Engineer: A phenylalanine, with its large aromatic ring, sits in a helix at the site of interest on our target, a response regulator from Lachnospiraceae.

The target sequence is MKRILLVDDFTDFLKILAQALERDFEVHTATGVSEAMAIIGEIEMDSICSDLEMKDGTGLDILDSLRKNHIEIPFILMSGKDDCFEIKIAKCYGAVFISKTSSDFLTQIKNNCDRSN

The starting minibinder is SEEEFKRLLEELYELARRGDIDALREIGKKLLAEAKDRDDKDFQKKLFVALAKKFFGDEIAEEFASAFDKALNNPEALESLWNFLIEMIEER

Analyst: Every structure and outcome here is a model's prediction, and experiments might show something different. The starting design has no reliably predicted position on the target.

Engineer: In the first round, does Phe84Leu push the binder's predicted affinity up or down?

Analyst: Up, by a lot. The binder now settles into a defined pose, with Leu84, on its fifth helix, against the target's Phe13, Ile16 and Leu106. Leucine probably fits this hydrophobic patch where the larger, rigid ring does not. This becomes the current lead.

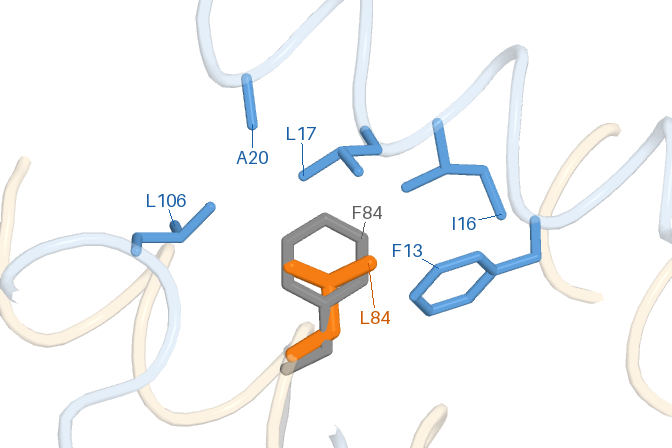
Phe84Leu near target Phe13, Ile16 and Leu106, with the old side chain gray, the new one orange and target residues blue. The close-ups each come from a single predicted structure, whose polar contacts are dashed; the text goes by what most predictions agree on, which may be fewer bonds.

Engineer: Is predicted binding enhanced by Glu76Ser?

Analyst: No, essentially unaltered. Glu76, also on the fifth helix, rests against the target's Lys81, whereas serine only grazes Gly80 and Thr101. The glutamate's contact appears dispensable, and the current lead stays.

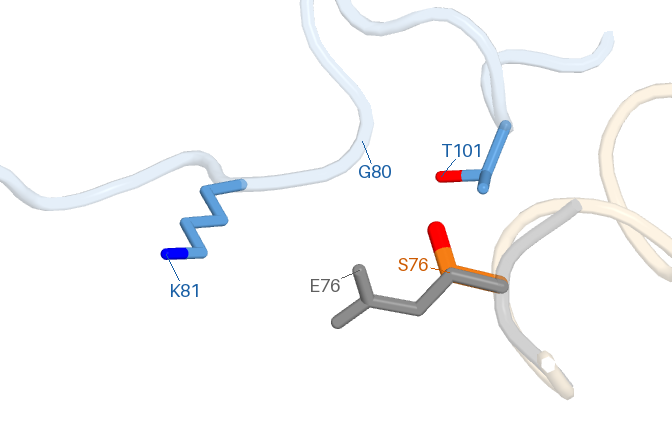
Glu76Ser beside target Gly80, Lys81 and Thr101.

Engineer: What is the predicted consequence of Ala71Asn?

Analyst: Decline. Both side chains reach from the binder's fourth helix to the target's Phe10, but a polar amide may suit that ring less well. Other contacts shift too: some form, while the binder's Arg25 loses its hydrogen bond to the backbone of target Ser103. Ala71 stays.

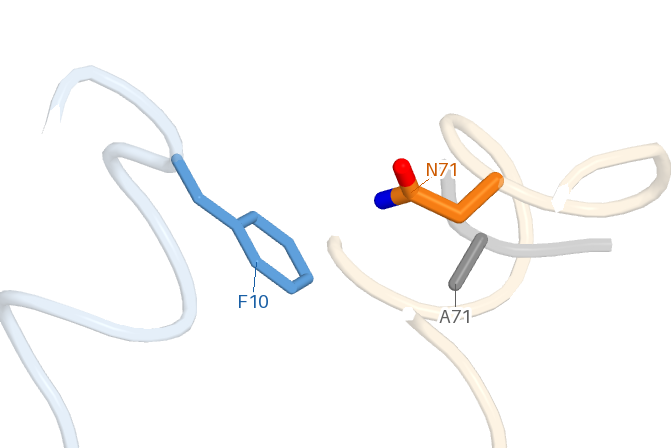
Ala71Asn beside target Phe10.

Engineer: After Glu87Arg, is the binder expected to attach better?

Analyst: No, far less well. Glu87, on the fifth helix, hydrogen-bonds to the target backbone at Phe105, Leu106 and Thr107, and to the Thr107 side chain. Arginine still touches Leu106 and bonds to Thr107, but loses the backbone bonds. A carboxylate can accept hydrogen bonds from the amides at a helix's start, which arginine cannot, so that likely explains the drop. Glu87 stays.

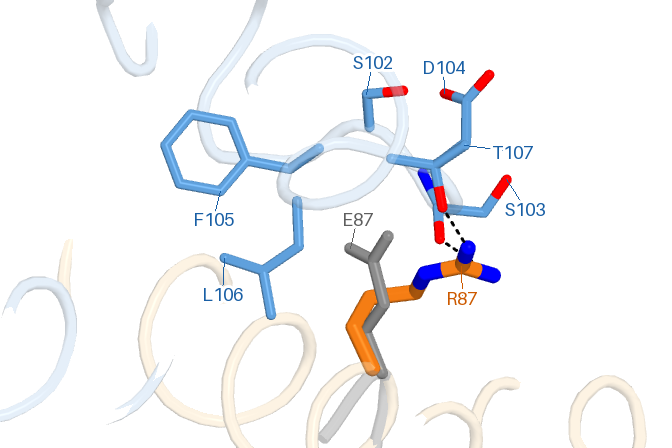
Glu87Arg beside the target stretch from Ser102 to Thr107.

Engineer: Does Lys70Arg move the modelled affinity up or down?

Analyst: Neither, it seems. Lys70, on the fourth helix, forms a salt bridge with the target's Asp12, and arginine preserves it. Either positive side chain appears to serve, so the current lead keeps lysine.

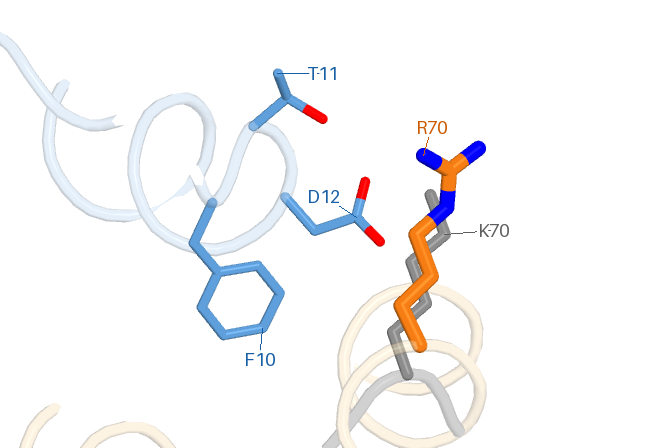
Lys70Arg near target Phe10, Thr11 and Asp12.

Engineer: Does Ala67His enhance computed binding?

Analyst: No, it greatly diminishes it. Ala67, on the fourth helix, nestles against the target's Phe10 and Asp12. With histidine, no dependable pose emerges, perhaps because the ring needs more room than a methyl group. It is dropped.

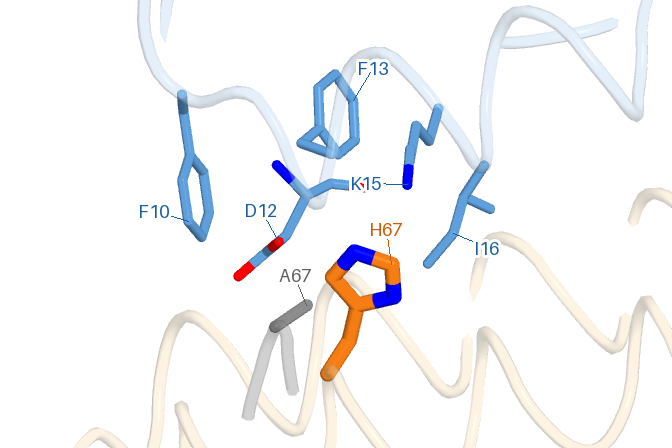
Ala67His near target Phe10, Asp12, Phe13 and Ile16.

Engineer: The next round combines Phe64Trp, Glu76Ser and Glu87Asn. How would you sum up the prediction?

Analyst: A steep decline. Trp64, on the fourth helix, touches the target's Ile16 as phenylalanine does, and Ser76 gives up target Lys81. The shorter, neutral Asn87 keeps backbone bonds to target Phe105 and Leu106 but loses those to Thr107. That loss is a plausible cause, though tryptophan's bulk could also contribute. The combination is set aside.

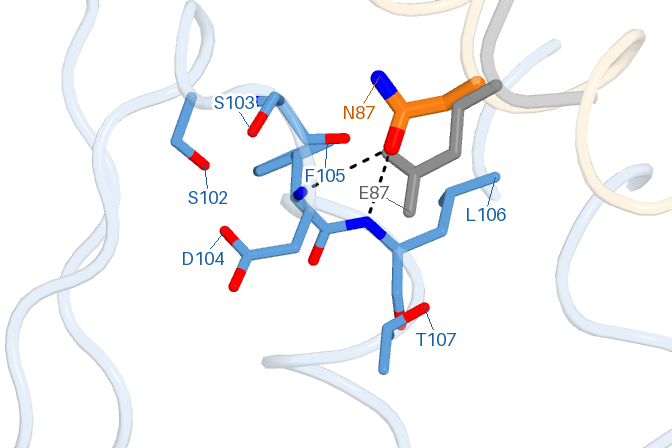
Glu87Asn beside the target stretch from Ser102 to Thr107.

Engineer: With Ala67Asn, does the binder attach better in the model?

Analyst: No, much less well. Alanine's fit against target Phe10 and Asp12 gives way to an uncertain pose. Asparagine is smaller than histidine, yet may still be too large or too polar here. Alanine stays.

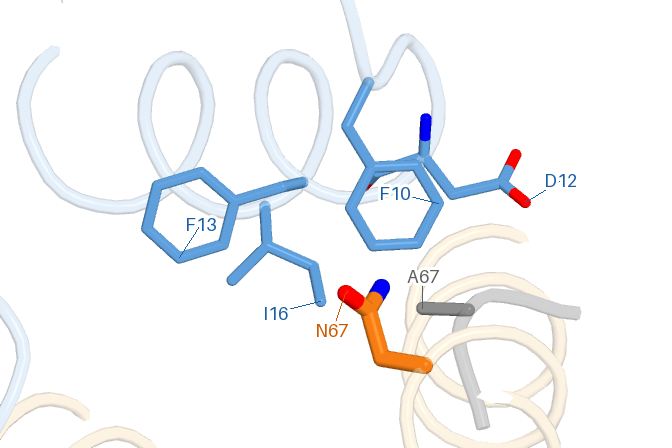
Ala67Asn near target Phe10, Asp12, Phe13 and Ile16.

Engineer: Which way does Glu87Phe push predicted affinity?

Analyst: Sharply down, with no credible pose. A phenyl ring cannot replace glutamate's hydrogen bonds to the target's Phe105, Leu106 and Thr107. Despite the oily neighbors, this spot appears to need an acceptor, and Glu87 remains.

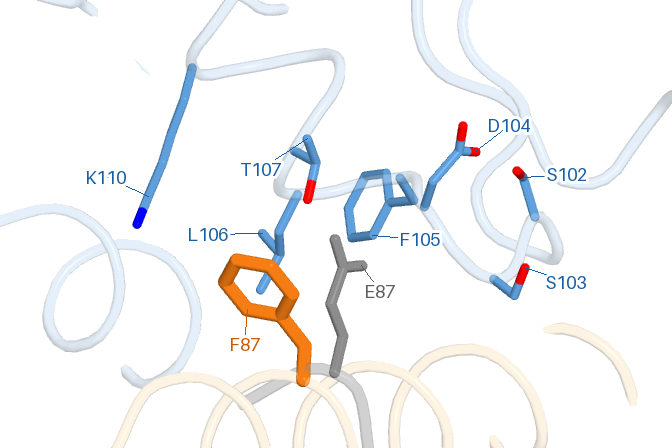
Glu87Phe near target Asp104, Phe105, Leu106 and Thr107.

Engineer: Is modelled binding enhanced by Ile60Asp?

Analyst: No, diminished. Either residue, on the fourth helix, only brushes the target's Gln19, so direct contacts explain little. The binder's Glu63 does lose its contact with target Ile16, and aspartate might unsettle the helix. Ile60 is kept.

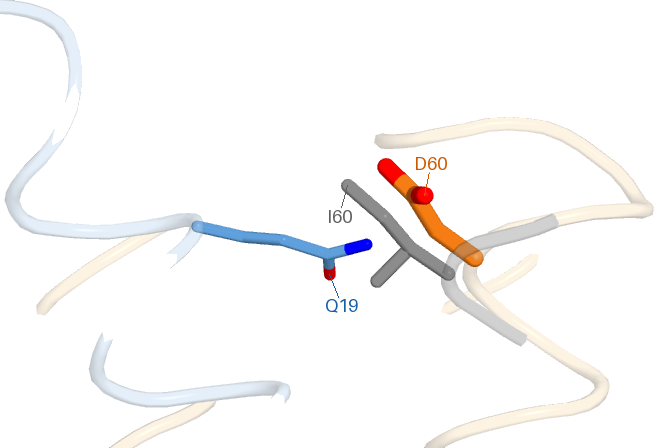
Ile60Asp beside target Gln19.

Engineer: Give me the computed effect of Ala67Lys in brief.

Analyst: A large decline. Lysine could in principle pair with the target's Asp12, which alanine touches, but the binder no longer finds a reliable pose. Histidine, asparagine and lysine all exceed alanine in size and polarity, which suggests a tight, nonpolar fit. The current lead is unchanged.

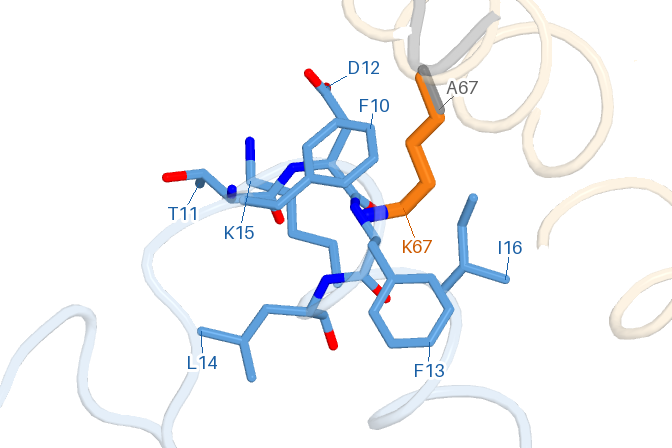
Ala67Lys, with the variant laid onto the earlier design's pose, near target Phe10, Asp12, Phe13 and Ile16.

Engineer: After Glu91Met, is the binder predicted to attach better than before?

Analyst: Yes, it attaches better. Glu91, near the end of the fifth helix, touches the target's Leu106 and forms a salt bridge with Lys110. Methionine gives up the bridge and lies against both, while the binder's Leu84 gains contact with target Leu17. Hydrophobic packing seems worth more here than a charge pair. This is now the current lead.

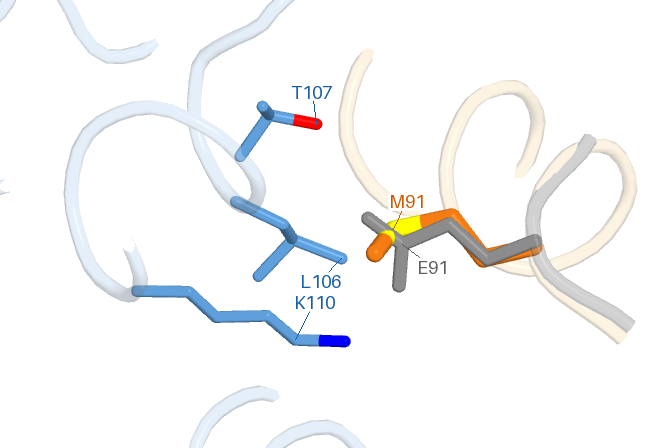
Glu91Met beside target Leu106, Thr107 and Lys110.

Engineer: Does Ser80Ala send the expected affinity up or down?

Analyst: Neither, apparently. Both small side chains sit on the fifth helix against the target's Lys100, so the hydroxyl seems to add little. The current lead stands.

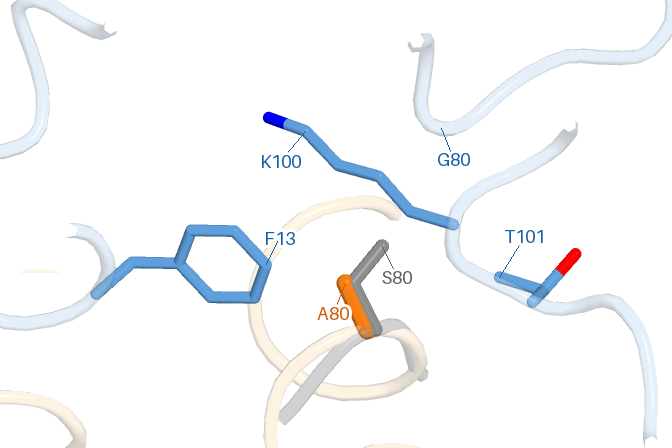
Ser80Ala near target Phe13, Gly80, Lys100 and Thr101.

Engineer: Does Phe68Trp enhance predicted binding?

Analyst: No, it diminishes it. Neither ring, on the fourth helix, makes lasting contact with the target, but the binder's Leu81 loses its contact with target Phe10. The larger ring may act indirectly, by disturbing the binder's own packing. Phe68 stays.

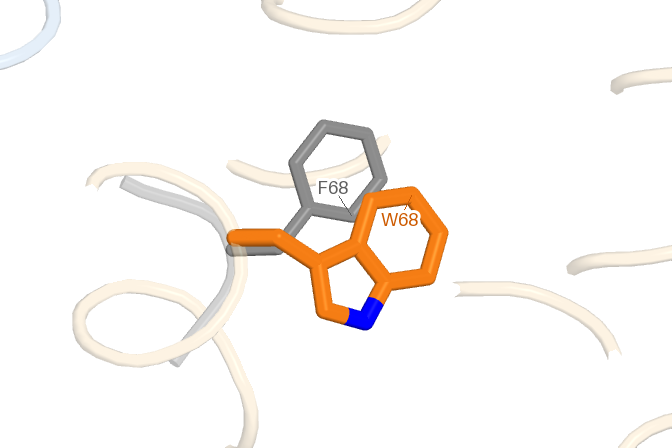
Phe68Trp, with no target residue close enough to be drawn.

Engineer: What is the prediction for Glu76Ser, Ser80Ala and Asn83Ala together?

Analyst: Improvement. Ser76 only skims the target's Gly80 and Thr101, where glutamate lies against Gly80 and Lys81, and Ala80 still touches target Lys100. Ala83 keeps asparagine's contact with target Thr101 but loses its backbone hydrogen bonds to Lys100 and Ser102. These contacts do not explain the gain, though alanine's preference for helices may help. Asn83Ala is not tried alone, so the credit belongs to the set, and all three enter the current lead.

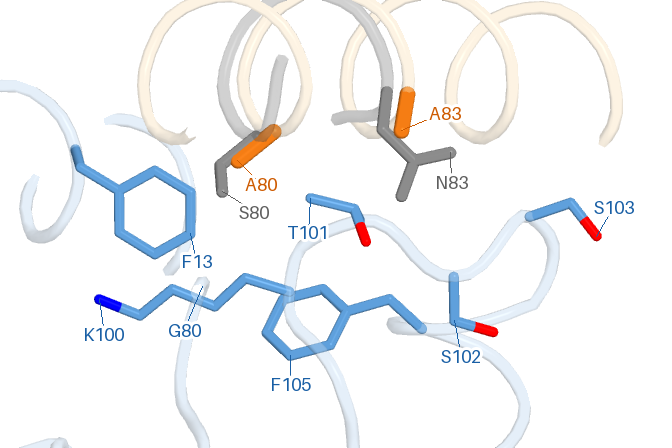
Asn83Ala and Ser80Ala near target Lys100, Thr101 and Ser102.

Engineer: With Phe64Tyr, Ser76Arg and Leu84Ile, does the modelled binder attach better?

Analyst: No, far less well. Tyr64 still meets the target's Ile16, and Arg76 adds a backbone hydrogen bond to target Gly80 and a salt bridge with Asp82. Ile84 keeps target Ile16 and Leu106 but trades Phe13 for Phe105. Losing Phe13 could be costly, although this round cannot separate the substitutions. None is kept.

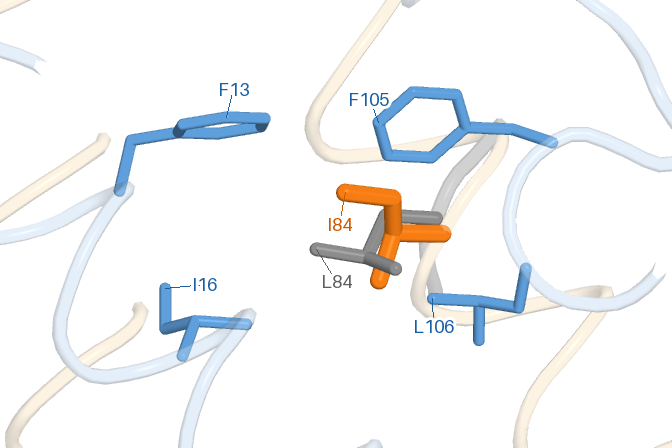
Leu84Ile among target Phe13, Ile16, Phe105 and Leu106.

Engineer: Do Arg25Lys, Lys70Phe and Glu87Arg together push computed affinity up or down?

Analyst: Far down, leaving no trustworthy pose. In the current lead, Arg25, on the second helix, bonds to the target's Ser103 backbone, Lys70 pairs with target Asp12, and Glu87 holds the backbone from Phe105 to Thr107. Phenylalanine cannot form a salt bridge, and Glu87Arg is already damaging alone, but each substitution's share is unknown. They are all dropped.

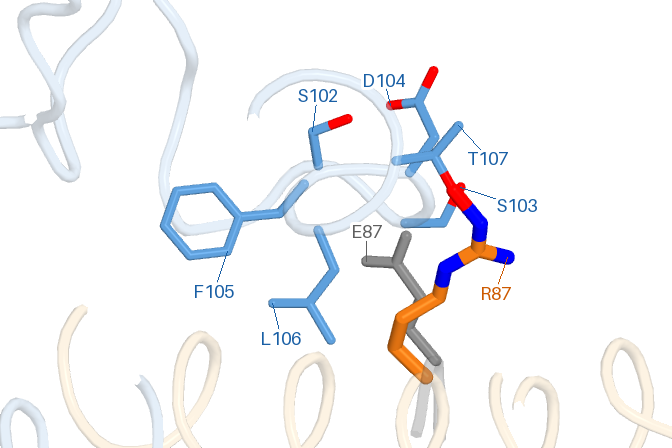
Glu87Arg alongside target Ser103, Asp104, Phe105, Leu106 and Thr107.

Engineer: Which design comes out best overall?

Analyst: The one carrying Glu76Ser, Ser80Ala, Asn83Ala, Phe84Leu and Glu91Met. It has a confidently modelled interface and is predicted to bind far better than the start.

Its sequence is SEEEFKRLLEELYELARRGDIDALREIGKKLLAEAKDRDDKDFQKKLFVALAKKFFGDEIAEEFASAFDKALNNPSALEALWALLIEMIEMR

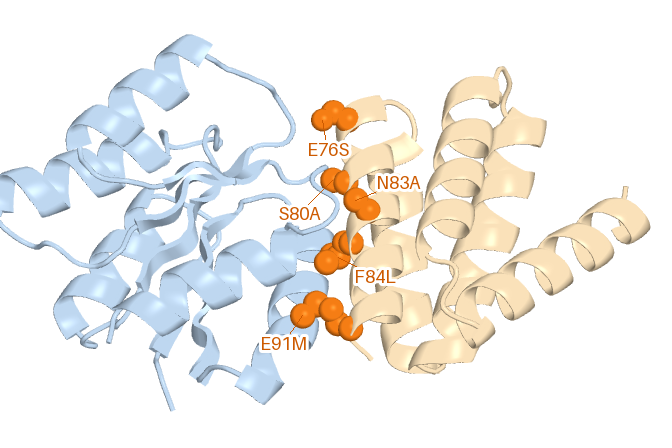
The whole final complex, with the target pale blue, the binder pale orange and side chains that differ from the start as orange spheres.

Engineer: So what does this target want from a binder?

Analyst: The predictions favor hydrophobic packing beside a polar anchor. Leucine at binder position 84 fits the target's Phe13, Ile16 and Leu106, and methionine at 91 extends the packing over Leu106 and Lys110. Glutamate at 87 supplies the anchor, bonding to the target backbone from Phe105 to Thr107.

On the binder's fourth helix, they favor alanine at 67 and 71, and accept lysine or arginine at 70 opposite target Asp12. Binder Phe64 and Met88 cover target Ile16 and Ala20, while Arg25 reaches Ser103. Small residues at binder positions 76, 80 and 83 do well as a group along the target's loops.

They argue against phenylalanine at binder position 84, larger polar side chains at 67 or 71, and giving up glutamate at 87. Aspartate at 60 and tryptophan at 68 are also best avoided, even though those positions have little or no contact with the target.